Changing a minibinder against NADPH-dependent FMN reductase

The target was NADPH-dependent FMN reductase from Kocuria: MKAIVIIGSTRPVRVGGQIAGVVDRIRSERGVDTKVVDLSELNLPPLNEPQVPATGQYAREHTRNWAATVSGADADVVVTPQDNDGDPSGPKTAINALYNEWQGRLGAIISYGGRGGGMVYDQFAQVLSLVGPQLDPEGEKLFQSRDDYGENGTFTDAEAAVGAQAAEIAALVDRVIAAMSEKDGAQG

The starting minibinder was: SKERREKLDKKKLKFVKKLLKELKKTKDKDDRKEIKEIIEFLIDFLMAGGGFNEEAEDLQKILDQFN

This is the structural model for those sequences.
Amino acid sequence: MKAIVIIGSTRPVRVGGQIAGVVDRIRSERGVDTKVVDLSELNLPPLNEPQVPATGQYAREHTRNWAATVSGADADVVVTPQDNDGDPSGPKTAINALYNEWQGRLGAIISYGGRGGGMVYDQFAQVLSLVGPQLDPEGEKLFQSRDDYGENGTFTDAEAAVGAQAAEIAALVDRVIAAMSEKDGAQG
Amino acid sequence: SKERREKLDKKKLKFVKKLLKELKKTKDKDDRKEIKEIIEFLIDFLMAGGGFNEEAEDLQKILDQFN
Repeated sequence: MKAIVIIGSTRPVRVGGQIAGVVDRIRSERGVDTKVVDLSELNLPPLNEPQVPATGQYAREHTRNWAATVSGADADVVVTPQDNDGDPSGPKTAINALYNEWQGRLGAIISYGGRGGGMVYDQFAQVLSLVGPQLDPEGEKLFQSRDDYGENGTFTDAEAAVGAQAAEIAALVDRVIAAMSEKDGAQG
Repeated sequence: SKERREKLDKKKLKFVKKLLKELKKTKDKDDRKEIKEIIEFLIDFLMAGGGFNEEAEDLQKILDQFN
């Protein structure tokens, strides 16, 4: 089984990568071949393909490489701030660059932030499910305490910062693994 | 499948219409910005699929009437 963790935040200082690292470790412990994808390192340009993505005919090497990364995984986990750090352009560009690669793809959302419940997470999950993925219906909303942050705006200890909700992340990971196993059996 | 894609595209259209109604009721500046961005994302994704371009363009015209 292969899976990717997508770091949705592109800000220079962010905790999404630290959270993705915890998810990556939990999946590794379960024998999943896992990879972290950092959208800031991917650095996709604005959409510049001559054909619409639905054709699957990507002329640009950066688009073909991104398509290969997505197609090479059986599931995705997106780690994203609740408000996309005020700049949602990176994740939107990465998602809009592809089309067929998302259809029927198993996925989950892990959001993080101090903002309480509401429709923002639910709307984000609805949007992604309409793009084509089969999302884990629960997802995970990581509540962050101010005490978890160091002076530079990142977690002092990522395992401790996530630790209170690590069981929920592990349960999310297990649900996605179960869905991957079920899909393999159904498709033959 | 083609039928599954078409079903999802129709759900996208319905959800965009719902979000346009929500945008009309929403006063908070940051919430309005986020709703607009979701609508634009879904319109762009409908255009990426190619099957509902006229409908997507009509919805974009409606969105353009909002500030």

All structures and outcomes here were predicted by computation, and none has been tested experimentally.

The first mutant changed the binder's phenylalanine 15 to glutamine, alanine 48 to leucine and glycine 49 to tyrosine. It was predicted to be deleterious. Neither it nor the starting design could be placed reliably on the target, so contacts offered no explanation.

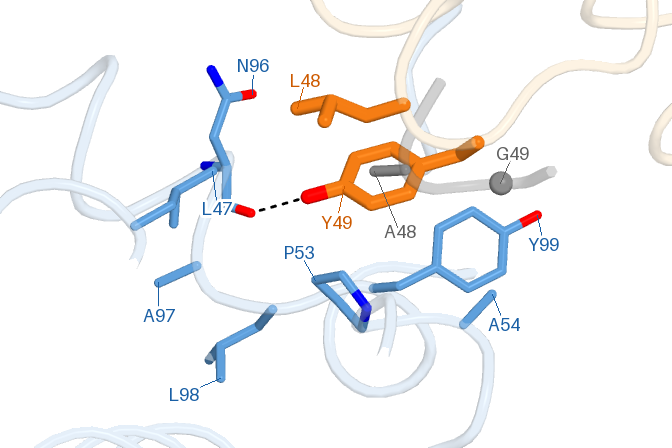
Glycine 49 to tyrosine and alanine 48 to leucine near target Pro53 and Tyr99, with old side chains gray, new ones orange and target residues blue. The close-ups each come from a single predicted structure, whose polar contacts are dashed; the description keeps to bonds found in a majority of the models.

Changing aspartate 9 to asparagine and phenylalanine 45 to methionine was predicted to be neutral. Met45, in the binder's second helix, lay against target Asn96, Tyr99 and Val131, while Asn9, in the first helix, grazed that tyrosine. These contacts brought no clear advantage, and the starting design remained the running best.

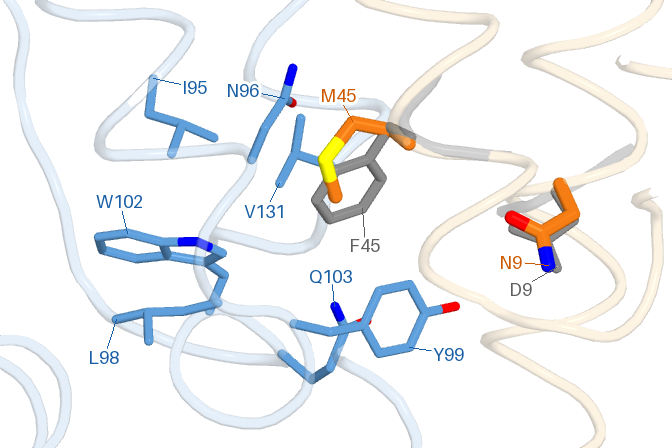
Phenylalanine 45 to methionine and aspartate 9 to asparagine, with target Asn96, Tyr99 and Val131.

Next came arginine 4 to histidine, leucine 19 to tyrosine and glycine 49 to leucine, a combination predicted to be deleterious. Again the binder's placement was too uncertain to suggest why.

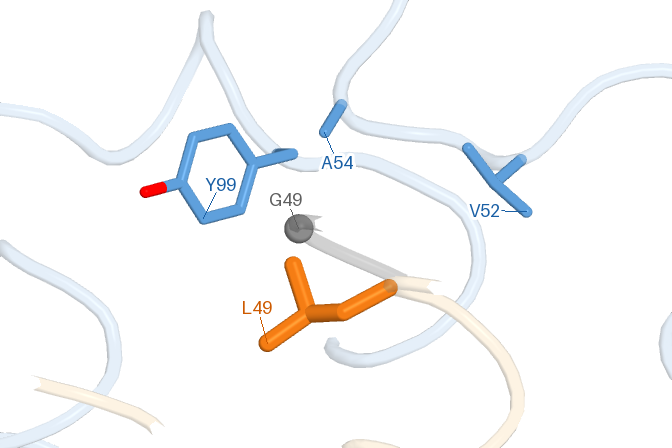
Glycine 49 to leucine, with target Val52, Ala54 and Tyr99.

Glutamate 37 to phenylalanine with phenylalanine 45 to asparagine was predicted to be beneficial. The second helix now had a defined position, with Phe37 against target Pro88 and Lys92, and Asn45 hydrogen-bonded to target Asn96. An aromatic ring can cover proline and the hydrocarbon part of lysine, while one amide pairs readily with another, so either change could have helped. This mutant became the running best.

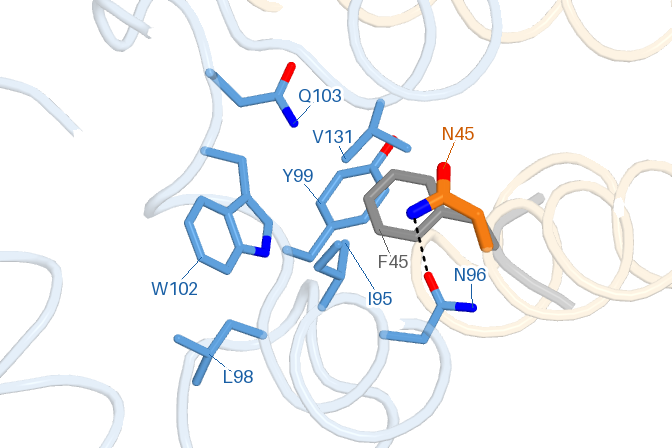
Phenylalanine 45 to asparagine, with target Asn96, Tyr99 and Val131.

On that background, arginine 5 to isoleucine and asparagine 45 to leucine were together predicted to be deleterious. Hydrogen bonds to target Asn100 and Asn96 gave way to nonpolar contacts with target Tyr99 and Val131. The backbone of binder Phe41 also lost its bond to Asn96. A new bond from binder Lys12 to the target's Leu130 backbone apparently could not compensate.

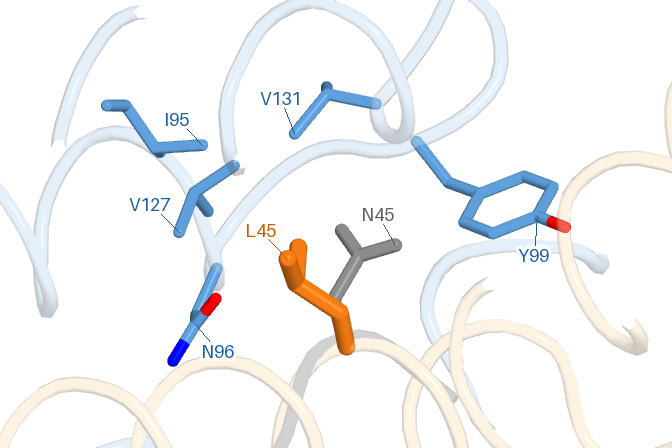
Asparagine 45 to leucine, with target Asn96 and Val131.

For arginine 4 to lysine with glutamate 34 to leucine, the predicted effect was neutral. Binder position 4, in a loop, made no lasting contact either way. Glu34 had only skimmed target Met119 and Val120, whereas leucine settled against Met119 and Gln123, but binder Lys11 lost touch with target Leu130.

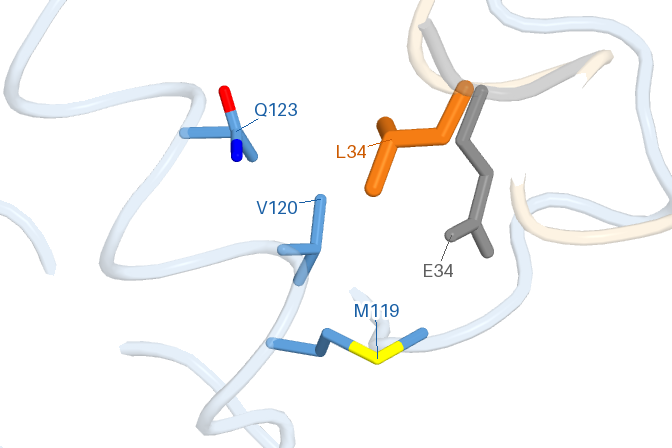
Glutamate 34 to leucine, with target Met119, Val120 and Gln123.

Arginine 4 to tyrosine with glutamate 34 to phenylalanine was likewise predicted to be neutral. Tyr4 found no stable partner, while Phe34 reached target Asn84, Val120 and Gln123. Extra nonpolar contact here seemed to offer little, and neither pair was kept.

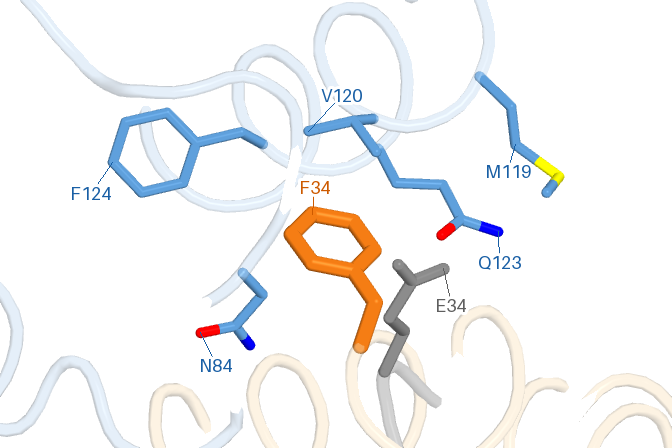
Glutamate 34 to phenylalanine, with target Asn84, Val120 and Gln123.

The next mutant combined arginine 5 to proline, lysine 11 to methionine and isoleucine 38 to leucine, and was predicted to be beneficial. Pro5 gave up the hydrogen bond to target Asn100, and Met11 stayed against target Leu130. Leu38 kept target Gln123 and Val127 and added Phe124, while binder Phe15 and Phe41 gained target Val127 and Leu128, respectively. A closer fit to this hydrophobic surface may have outweighed the lost bond. All three changes entered the running best.

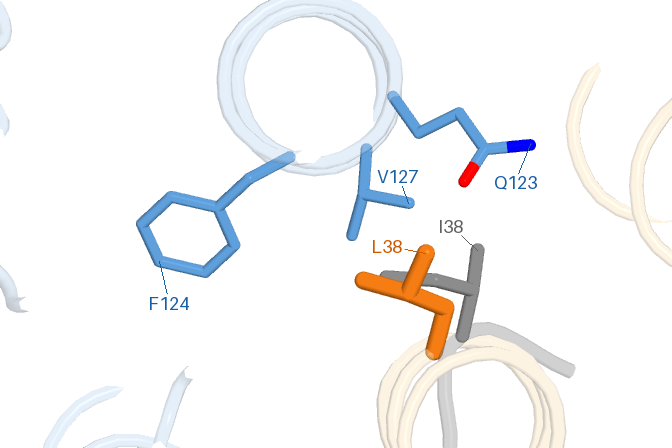
Isoleucine 38 to leucine, with target Gln123, Phe124 and Val127.

Methionine 11 to tyrosine, leucine 19 to tyrosine and alanine 48 to isoleucine were jointly predicted to be strongly deleterious. Tyr19 gained a hydrogen bond to target Gln126, and Ile48 added contacts with target Asn96 and Tyr99. However, Tyr11 hardly reached target Leu130, and binder Phe15 left target Val127. The larger side chains may have disturbed the seating of the first helix.

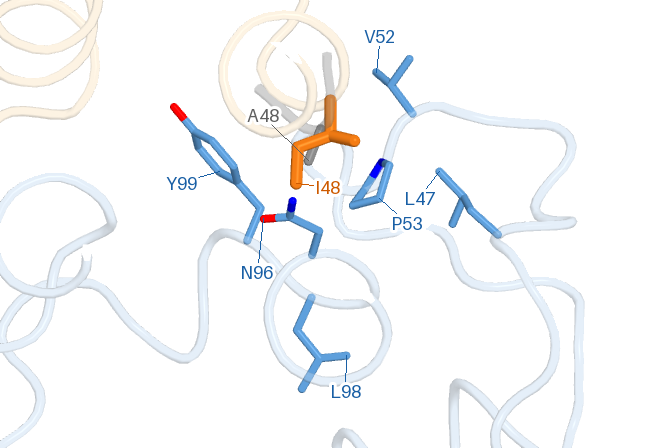
Alanine 48 to isoleucine, with target Pro53, Asn96 and Tyr99.

With phenylalanine 37 to arginine, glutamate 40 to tryptophan and asparagine 45 to glutamine, the prediction was strongly deleterious. Arg37 bonded to the target backbone at Asn84 and Gly86 but no longer lay against target Lys92, and Trp40 could not replace glutamate's salt bridge to that lysine. Target Asn96 lost its hydrogen bonds to binder position 45 and the Phe41 backbone. The old polar pairings probably mattered more than the new ones.

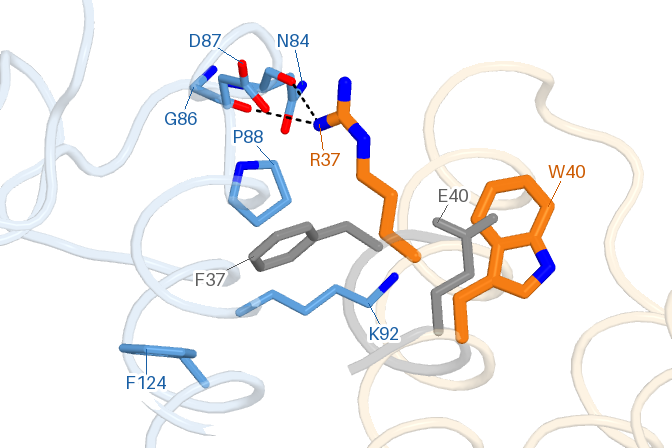
Phenylalanine 37 to arginine and glutamate 40 to tryptophan, with target Asn84, Gly86 and Lys92.

Then came lysine 12 to glutamine, phenylalanine 37 to histidine and leucine 38 to proline, predicted to be severely deleterious. The old residues had touched target Leu130, Lys92 and Phe124, among others, but this mutant had no dependable placement. Proline within a helix disrupts backbone hydrogen bonding, a plausible cause that was not tested alone.

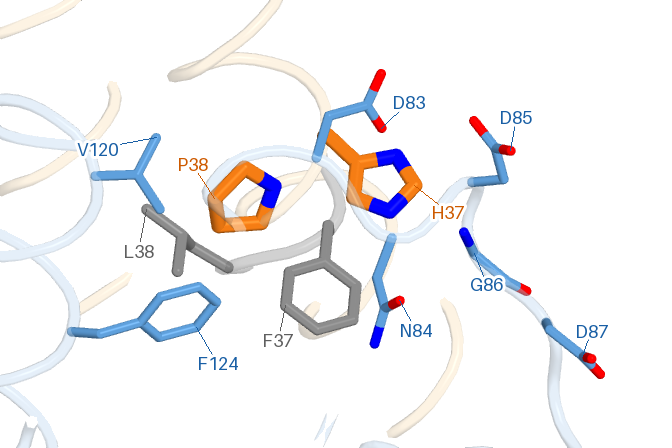
Phenylalanine 37 to histidine and leucine 38 to proline, with target Asn84, Val120 and Phe124.

Changing arginine 4 to serine and lysine 12 to alanine was predicted to be beneficial. Ser4 dropped arginine's faint contacts with target Gln103, Gly104 and Gly132, and Ala12 met target Leu130 as lysine had. The contacts explained little, although a small, helix-favoring residue may have suited that nonpolar neighbor. Both changes joined the running best.

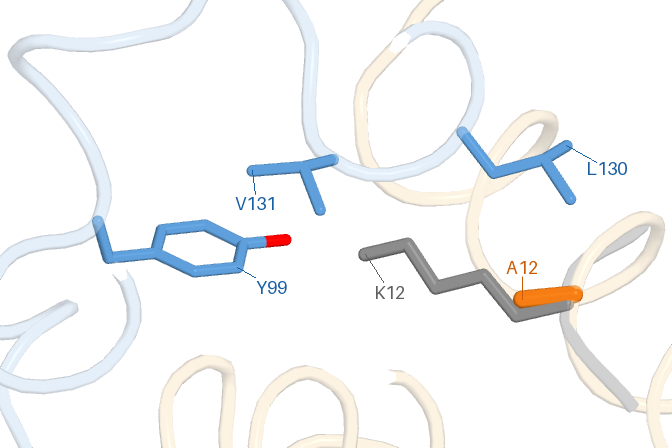
Lysine 12 to alanine, with target Tyr99, Leu130 and Val131.

Glutamate 40 to threonine with phenylalanine 41 to histidine was predicted to be strongly deleterious, and the binder's position became uncertain. Glu40 had formed the salt bridge to target Lys92, and Phe41 had nestled among target residues including Pro91, Ile95, Phe124, Val127, Leu128 and Val131. A smaller, polar ring probably suited that pocket poorly, though the lost charge may also have contributed.

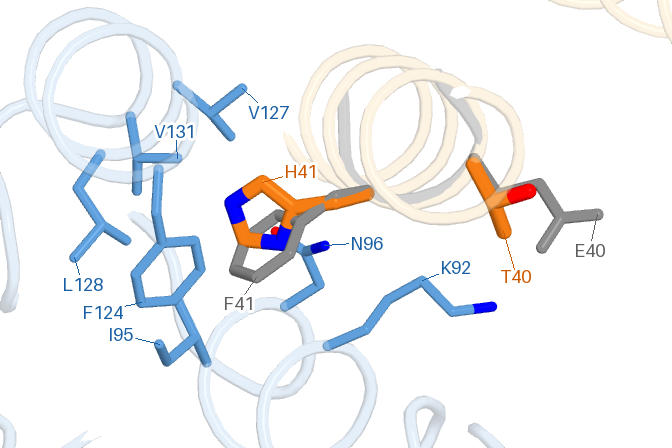
Phenylalanine 41 to histidine and glutamate 40 to threonine, overlaid on the earlier design's pose, with target Lys92, Ile95 and Phe124.

A mutant carrying lysine 2 to arginine, proline 5 to asparagine and asparagine 45 to leucine was predicted to be highly deleterious. Asn5 added hydrogen bonds to target Asn100 and Gln103, but Arg2 lost target Gly104, and Leu45 again traded the bond to target Asn96 for nonpolar contacts. The binder's Glu40 salt bridge and Ala12 contact also disappeared. This fitted a preference for asparagine at position 45, without isolating it.

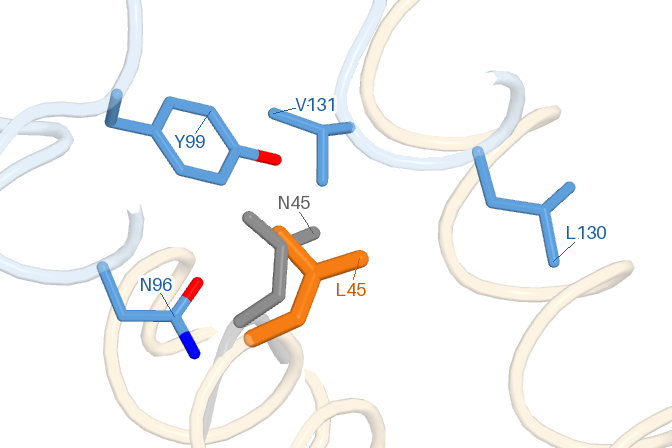
Asparagine 45 to leucine, with target Asn96, Tyr99, Leu130 and Val131.

For leucine 38 to methionine, aspartate 44 to histidine and alanine 48 to tryptophan, the predicted effect was strongly deleterious. Met38 kept leucine's partners, but His44 replaced a salt bridge to target Lys92 with a hydrogen bond. Trp48 found new contacts while losing the backbone bond to target Ala54, and hydrogen bonds from binder Asp9 to target Tyr99 and binder Phe41 to target Asn96 vanished. Both lost charge and added bulk may have hurt.

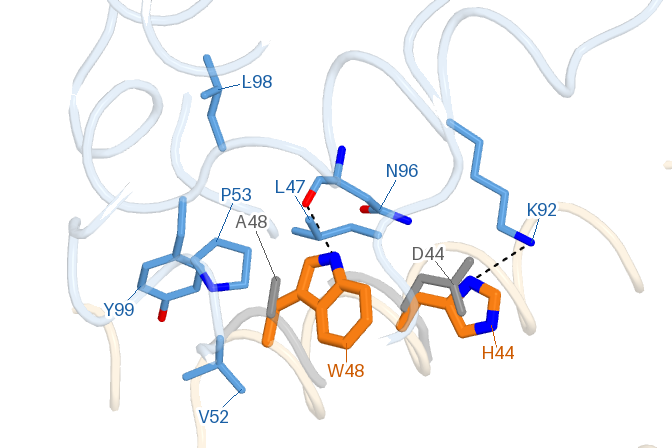
Alanine 48 to tryptophan and aspartate 44 to histidine, with target Pro53, Lys92 and Asn96.

Serine 1 to methionine, aspartate 31 to glutamate and phenylalanine 37 to valine were together predicted to be strongly deleterious. Binder positions 1 and 31 had little contact before or after. Val37 retained target Pro88 but lost Lys92, and binder Phe41 no longer rested against target Asn96. Valine was perhaps too short to stand in for the ring.

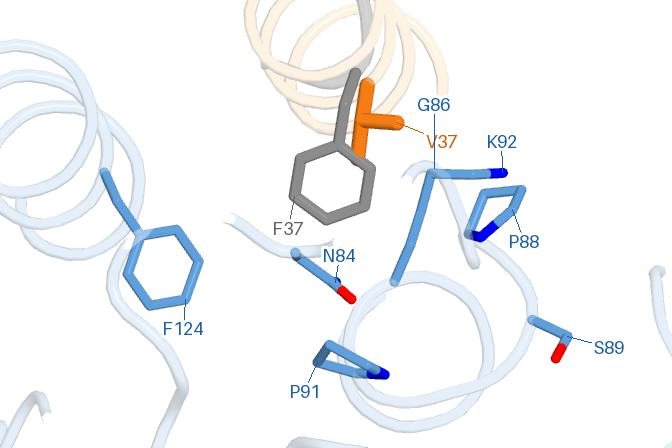
Phenylalanine 37 to valine, with target Pro88 and Lys92.

Changing leucine 8 to glutamine and alanine 12 to leucine was predicted to be severely deleterious. Both positions still touched target Leu130, and Gln8 added hydrogen bonds to the target backbone there and at Val131. Yet binder Pro5, Phe41 and Leu42 lost their packing against target Gln103, Asn96 and Leu130, respectively. Extra polarity and bulk at this spot may have shifted both helices.

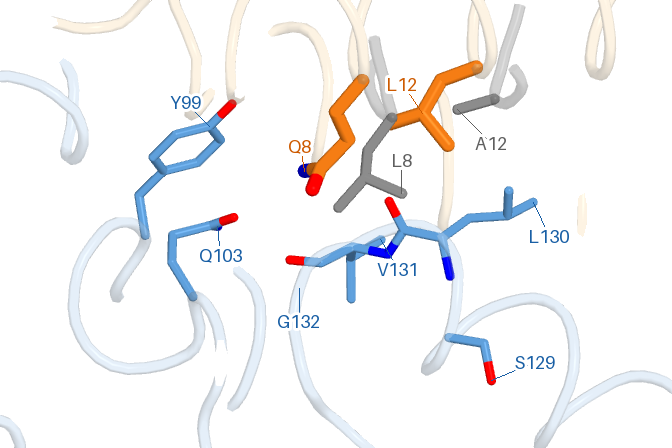
Leucine 8 to glutamine and alanine 12 to leucine, with target Leu130 and Val131.

The best design overall therefore carried Ser4, Pro5, Met11, Ala12, Phe37, Leu38 and Asn45. Together these changes were predicted to be strongly beneficial relative to the start, and gave a confidently modelled interface. Its sequence was: SKESPEKLDKMALKFVKKLLKELKKTKDKDDRKEIKFLIEFLIDNLMAGGGFNEEAEDLQKILDQFN

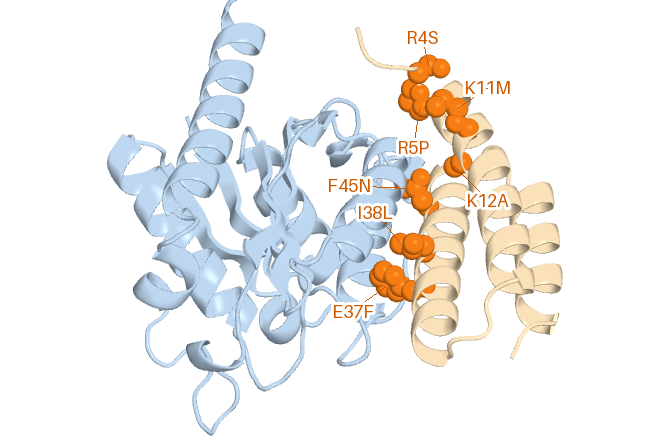
The final complex, with the target pale blue, the binder pale orange and side chains that differ from the start as orange spheres.

What did this target want from a binder? The predictions favored a hydrophobic center, with binder Phe41 in the pocket around target Ile95, Phe124 and Leu128, flanked by the binder's Leu38 and Leu42, and an aromatic residue at 37 over target Pro88 and Lys92. On the first helix, they favored nonpolar Leu8, Met11, Phe15 and a small Ala12 around target Leu130. Beside that center, they favored acidic residues at 40 and 44 for target Lys92, asparagine at 45 for target Asn96, and a compact alanine at 48 by target Pro53 and Ala54.

Because the changes came in groups, each preference remained an inference. With that caution, the predictions argued against proline within the second helix, polar replacements in the hydrophobic center, removal of those acids, and bulk at binder positions 12 and 48. New contacts generally failed to pay when they displaced this arrangement.